A tyrosine in one of the target's strands sits at the heart of this site, where loop and strand residues of the binder gather around its ring. The target is a cupin type-2 domain-containing protein from Paludibacter sp., possibly just one domain of it, and the design is a 94-residue minibinder.

Target sequence: MEPFLIDIKPSDSSKLTASSHEGEEFLYVLKGSITVLYGLDEFVLNTGESIYYDSIVEHLVTSANDDPAQVLAVVYTPN

Starting binder: HLKRRRRKPYRANSFRKRLKKGNKTISVIAMPYKDEKGRKVLLIMVYDENRNEVVEAKLFENPEDGINFLREYFAEYGEDREELVEEVRKLLAQ

In silico complex, binder last:
Amino acid sequence: MEPFLIDIKPSDSSKLTASSHEGEEFLYVLKGSITVLYGLDEFVLNTGESIYYDSIVEHLVTSANDDPAQVLAVVYTPN
Amino acid sequence: HLKRRRRKPYRANSFRKRLKKGNKTISVIAMPYKDEKGRKVLLIMVYDENRNEVVEAKLFENPEDGINFLREYFAEYGEDREELVEEVRKLLAQ
Repeated sequence: MEPFLIDIKPSDSSKLTASSHEGEEFLYVLKGSITVLYGLDEFVLNTGESIYYDSIVEHLVTSANDDPAQVLAVVYTPN
Repeated sequence: HLKRRRRKPYRANSFRKRLKKGNKTISVIAMPYKDEKGRKVLLIMVYDENRNEVVEAKLFENPEDGINFLREYFAEYGEDREELVEEVRKLLAQ
């Protein structure tokens, strides 16, 4: 498993590129609020909430508002 | 691989406890989720708040092993209380 601390800046969504990769991803919102775009779905998470998803589906994480957010992320690649 | 995606994203509230010992401050975060077969699993992260760095990330397919892992951190930081463990168990029961 590979853990990350990610600073999420308030979005200029036109500059963001969706990701897709093998494995599974866990996000925990450490500070602020985020929007997770996952395929055609949209999820808003507040501080202390978490989400888990299959990373092969195109996904994009941005701040849910004009404030920065921080996310703890874990990428898990099952063998 | 491309056929595994049918699972919907799983959202949950998580447990977080900030622990302090001297000048060291960490957060222990426990995130429950269910695997493909509905079995409860527990993801634990330890976040070093002084260094802004995740120092542990472990997935426990047996949640009781995860709870025992948390007890070691709680004990090290003087928080060896069953109340904290019970909070995590309540989260797993949801």

All structures and effects described here come from computation, not from experiment.

The binder's first strand pairs with the target backbone at S50 and Y52. Its later strands cover that central tyrosine, target Y28, and a hydrophobic surface that includes target P3, F26, L72 and V74.

## Candidate 1: R7I and Y33L

Set against the starting design, the R7I/Y33L variant shows inferior predicted binding. Binder loop residue 7 still rests on target Y52, but position 33, in the third strand, loses Y52 and keeps only target F26. Removing a ring that bridges these aromatics is a plausible cost, though neither mutation is isolated. Both are dropped.

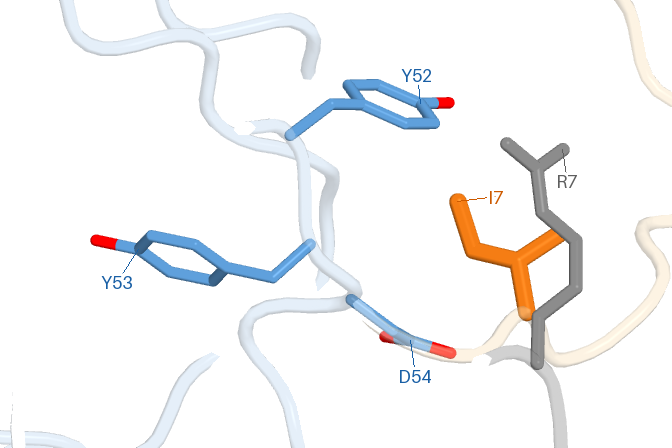
R7I beside target Y52, Y53 and D54, with the old side chain gray, the new one orange and target residues blue. In every panel, a dashed line is a polar contact in that particular model; the text goes by what most predictions agree on, which may be fewer bonds.

## Candidate 2: S14D

The S14D variant's predicted affinity falls sharply. The binder's loop serine lies against target Y28 and hydrogen-bonds to target S50 and, backbone to backbone, G48. Aspartate yields no reliable pose, so we can only infer that this niche tolerates extra bulk or charge poorly.

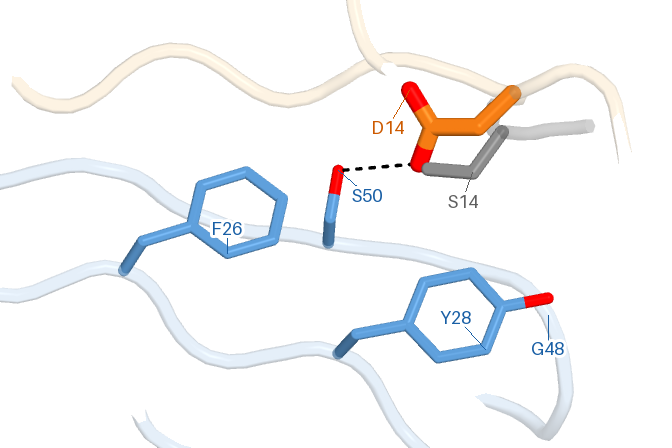
S14D among target F26, Y28, G48 and S50.

## Candidate 3: R7K and N13K

When R7K and N13K are modelled together, the complex is stabilized. Binder K7 leans on target Y52 as the arginine did. Position 13, in the first strand, goes from grazing target G48 and E49 to grazing only G48. These contacts do not explain the gain, but both mutations enter the running best.

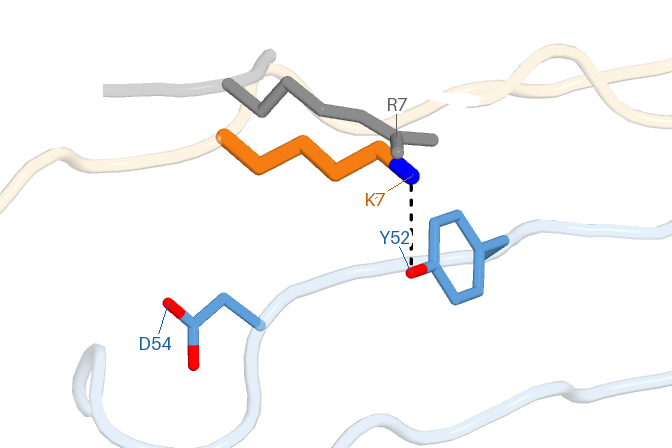
R7K near target Y52 and D54.

## Candidate 4: A57P

The A57P form is predicted to perform far worse than the running best. The alanine, in the binder's fifth strand, sits against target P3, whereas the variant cannot be placed with confidence. Proline lacks an amide hydrogen and restricts the backbone, so it probably distorts the strand.

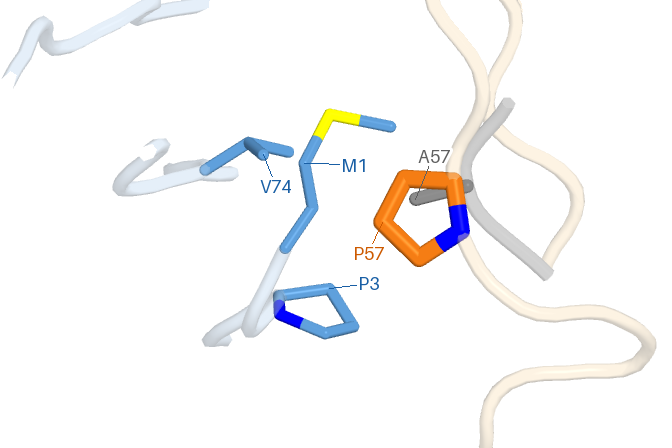
A57P laid onto the earlier design's pose, with target M1, P3 and V74.

## Candidate 5: L59A

For L59A, the computed verdict is neutral for binding. Shortening this fifth-strand side chain leaves only a glancing contact with target M1, and binder M31 loses target F26. The leucine's packing seems dispensable here, but with nothing gained, L59 stays.

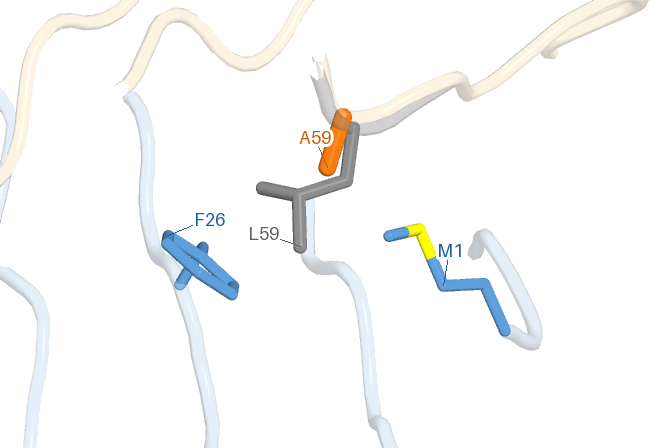
L59A beside target M1 and F26.

## Candidate 6: M31W and L59S

With M31W and L59S, the design is expected to bind more weakly than the running best. In the binder's third strand, M31 lies across target F26, Y28 and S50. Tryptophan keeps F26 and hydrogen-bonds to S50 but leaves Y28, while binder S59 only brushes target M1 and Y76. Binder S14 also loses its hydrogen bonds, suggesting crowding by the indole, although L59S may contribute.

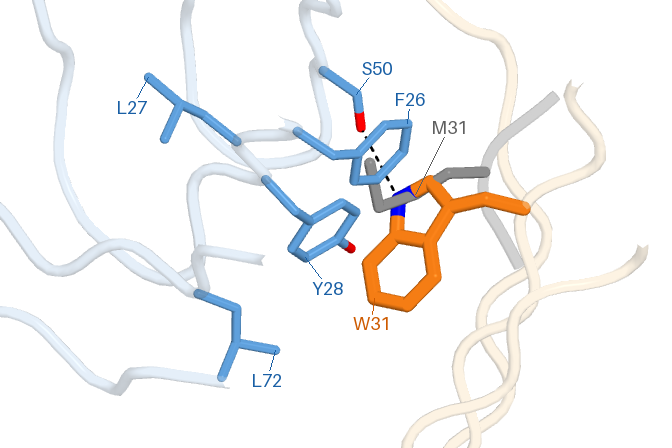
M31W among target F26, Y28, S50 and L72.

## Candidate 7: I29E

Compared with the running best, I29E is far inferior in predicted binding. The third-strand isoleucine presses on target Y28, and glutamate gives no trustworthy pose. Burying a carboxylate against an aromatic ring is the likely penalty.

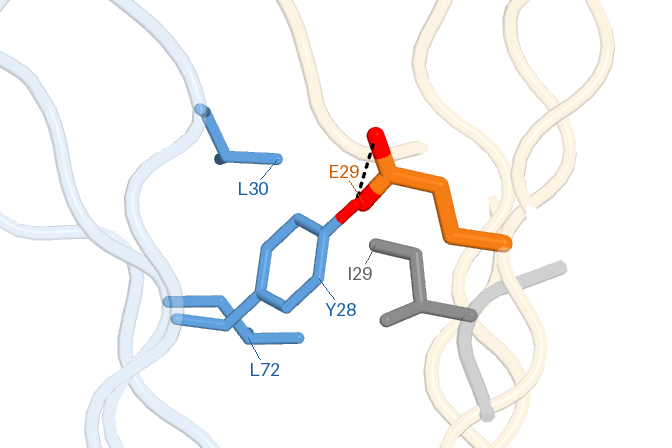
I29E near target Y28, L30 and L72.

## Candidate 8: R4V and K58F

The R4V/K58F variant's modelled affinity decreases. Binder loop position 4, previously without a steady partner, now meets target I56, while fifth-strand position 58 skims target M1 either way. The contacts leave the decline unexplained.

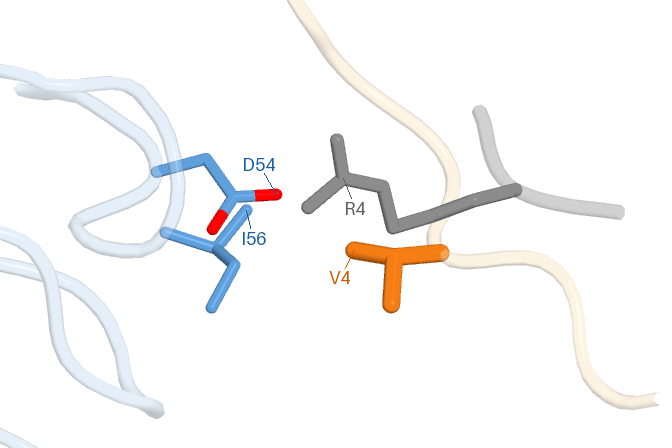
R4V beside target D54 and I56.

## Candidate 9: R16E

Modelling R16E destabilizes the complex. The second-strand arginine lies against target Y28, and glutamate keeps that contact and adds a hydrogen bond to it. Binder V54, however, loses target L72. Perhaps the new bond cannot replace a cation beside the ring.

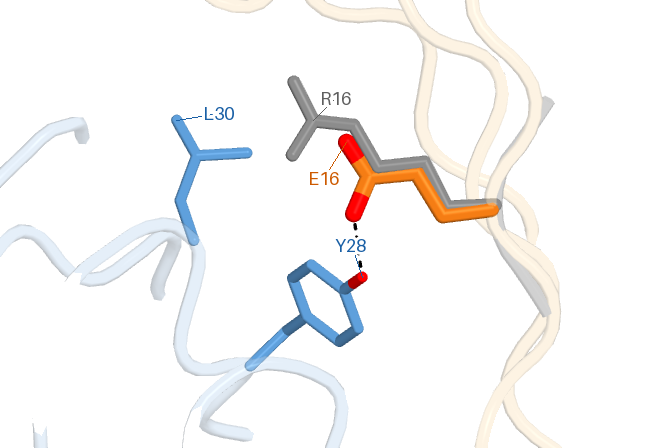
R16E with target Y28 and L30.

## Candidate 10: Y33I and A57V

The Y33I/A57V form performs worse than the running best in the prediction. Binder V57 adds target V74 to its contact with target P3, and binder K7 gains a salt bridge to target E24. Yet binder I33 gives up target Y52, and hydrogen bonds from binder A12 and S14 disappear. This again hints that position 33 prefers a ring, without isolating it.

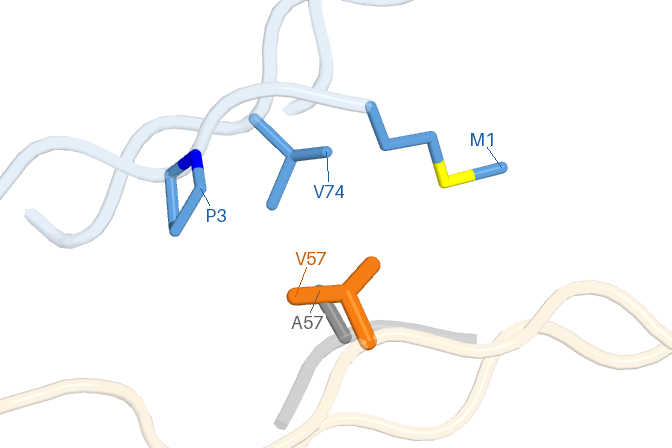
A57V near target M1, P3 and V74.

## Candidate 11: P9L and V54D

P9L with V54D is computed to be destabilizing for binding. At binder loop position 9, leucine occupies the same patch as proline, formed by target Y38, F43, I51 and Y53. In the fifth strand, aspartate abandons the valine's contacts with target P3 and L72. Charge on that greasy surface is the likelier problem, though the effects are not separated.

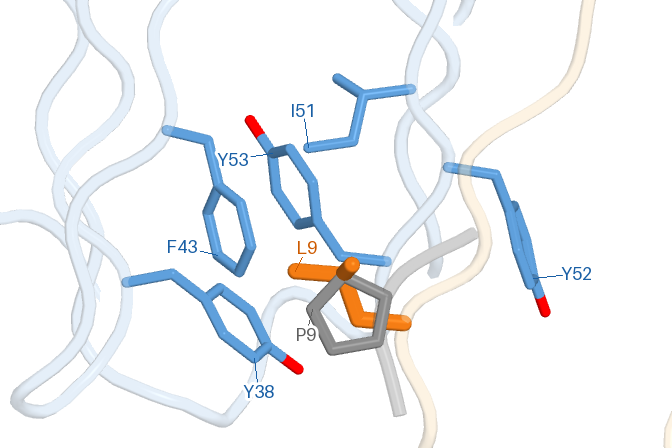
P9L among target Y38, F43, I51 and Y53.

## Candidate 12: R4H and K7H

With R4H and K7H, the design is predicted to bind about as strongly as the running best. Binder H4 picks up target D54 and I56, while H7 loosens the binder's hold on target Y52. The changes may offset each other, and neither is kept.

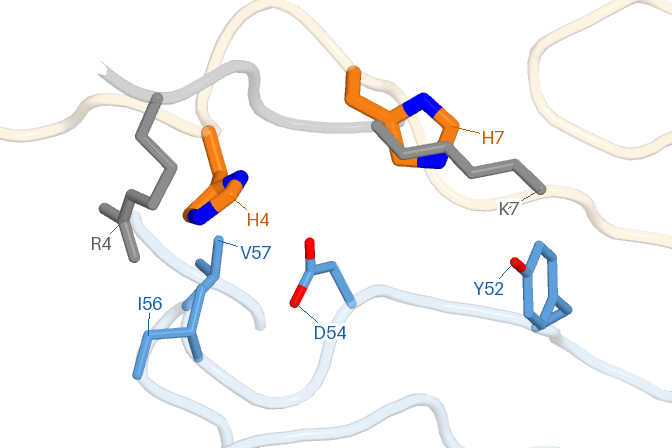
K7H and R4H with target Y52, D54, I56 and V57.

## Candidate 13: R11Q

Set against the running best, R11Q shows superior predicted binding. This first-strand position keeps its hydrogen bond to the backbone of target V44, loses the salt bridge to target E49, and shifts from target I51 to L45. Elsewhere, binder K7 pairs with target E24 and binder L59 reaches target Y76. A smaller, neutral residue may let the interface settle better. R11Q is carried forward.

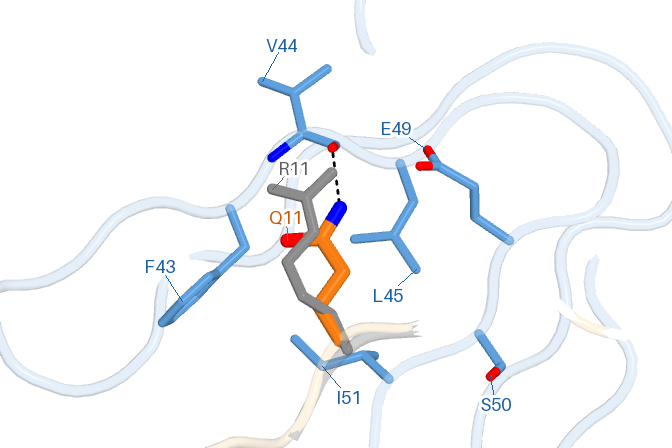
R11Q beside target V44, L45, E49 and I51.

## Candidate 14: Q11V

The Q11V variant's predicted affinity is about maintained. Valine trades the hydrogen bond to target V44 and contact with target L45 for packing against target F43 and I51, and binder K7 loses its salt bridge. Hydrophobic contact from a good strand former apparently compensates. Q11 stays.

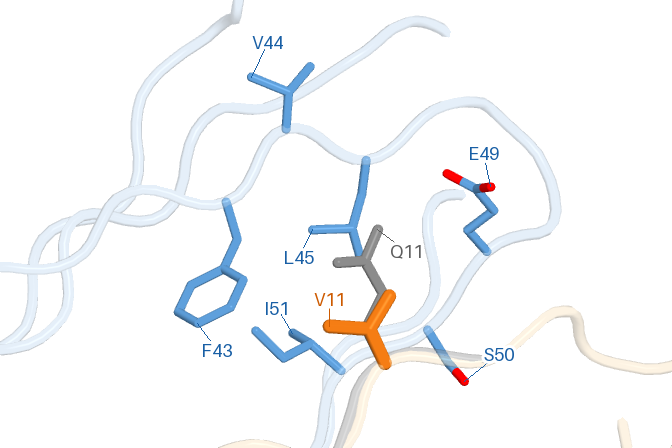
Q11V beside target F43, V44, L45 and I51.

## Candidate 15: R16L

When R16L is modelled, the complex is destabilized. Leucine still touches target Y28, but binder V54 loses target L72, just as with glutamate. Since both acidic and hydrophobic replacements fall short, arginine's charge or reach probably matters.

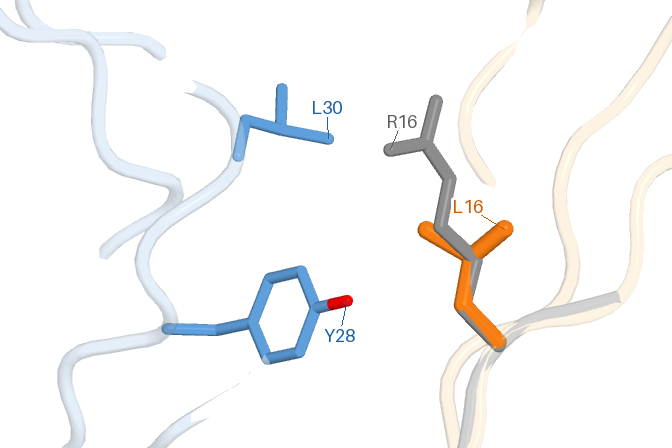
R16L with target Y28 and L30.

## Candidate 16: K7R

The K7R form is predicted to perform on a par with the running best. Arginine forfeits the salt bridge to target E24 but keeps a hydrogen bond to target Y52 and settles against it. K7 stays. This tie hints that N13K mattered in the earlier pair, though the background has since changed.

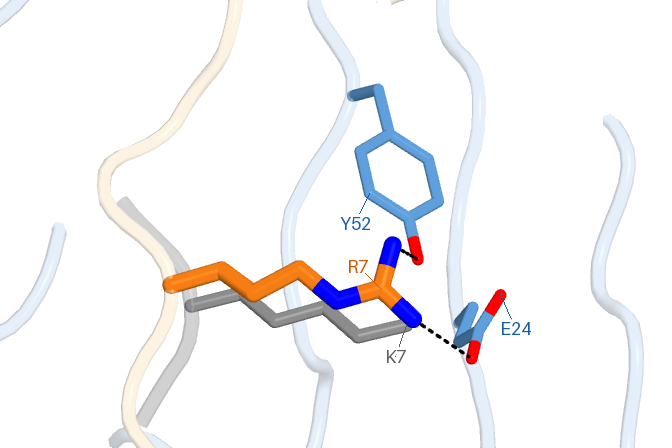
K7R near target E24 and Y52.

## Candidate 17: S14A

For S14A, the computed verdict is stabilizing. Alanine preserves the contact with target Y28 and the backbone bond to target G48, while binder M31 regains target F26. The serine's hydrogen bond to target S50 is lost, so it may never have repaid the cost of burying a hydroxyl. S14A joins the running best.

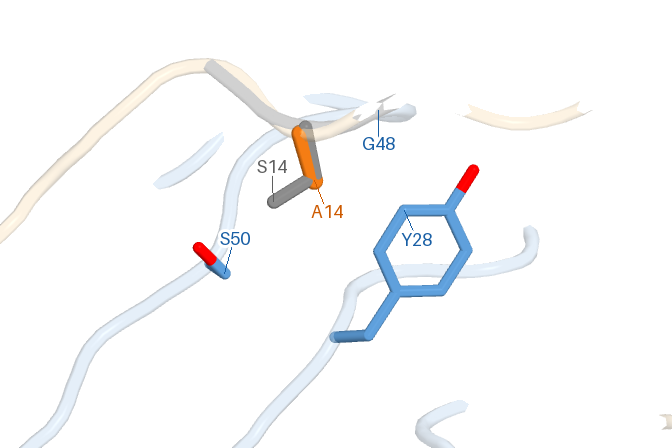
S14A among target Y28, G48 and S50.

## Candidate 18: K7R and R16L

With K7R and R16L together, the design is expected to bind far more weakly than the running best. Binder R7 still engages target E24 and Y52, and binder L16 still meets target Y28. The binder gains contact with target L5, but its L59 loses target F26 and Y76. The earlier single mutations point toward R16L, though the contacts do not explain so large a drop. Neither is kept.

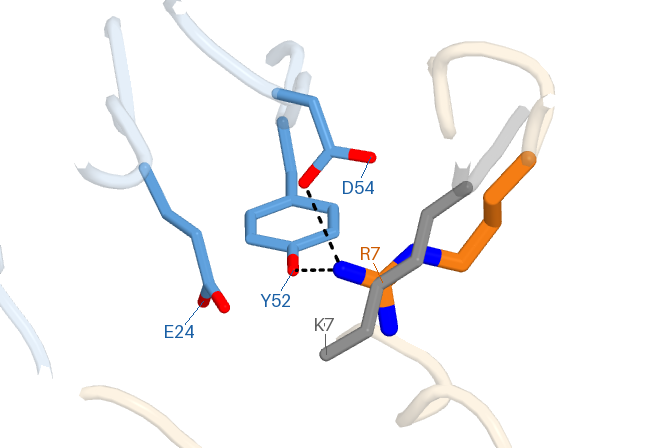
K7R with target E24, Y52 and D54.

## What this target wants

The best design overall is candidate 17, carrying R7K, R11Q, N13K and S14A. It is predicted to bind far better than the start, with a confidently modelled interface.

Final binder: HLKRRRKKPYQAKAFRKRLKKGNKTISVIAMPYKDEKGRKVLLIMVYDENRNEVVEAKLFENPEDGINFLREYFAEYGEDREELVEEVRKLLAQ

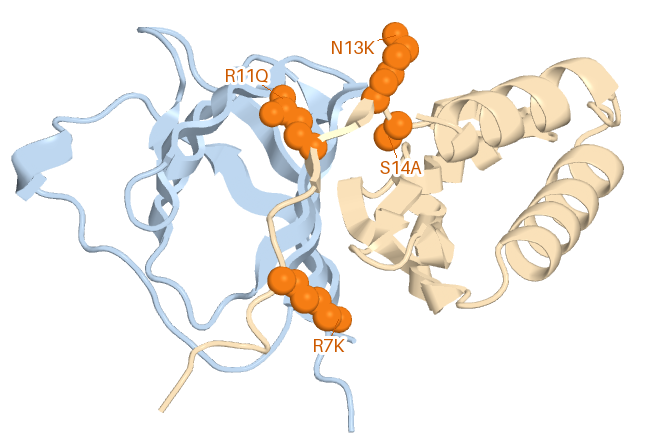
The final complex, with the target pale blue, the binder pale orange and side chains that differ from the start as orange spheres.

The predictions favor backbone pairing of binder Y10, A12 and A14 with target Y52, S50 and G48, with binder P9 in the neighbouring aromatic patch. Position 14 does best small and nonpolar, and position 11 with neutral glutamine or valine. Lysine and arginine serve about equally at 7.

Around target Y28, they favor binder R16 and the hydrophobic I29 and M31, probably with an aromatic at 33 spanning target F26 and Y52. Binder L43, M45, Y47, V54 and A57 cover the remaining hydrophobic surface, although the first three are never varied, and binder L59 tolerates trimming to alanine.

They most clearly disfavor acidic residues around target Y28, at binder positions 14, 16 and 29, along with leucine in place of the arginine at 16 and proline in the strand at 57.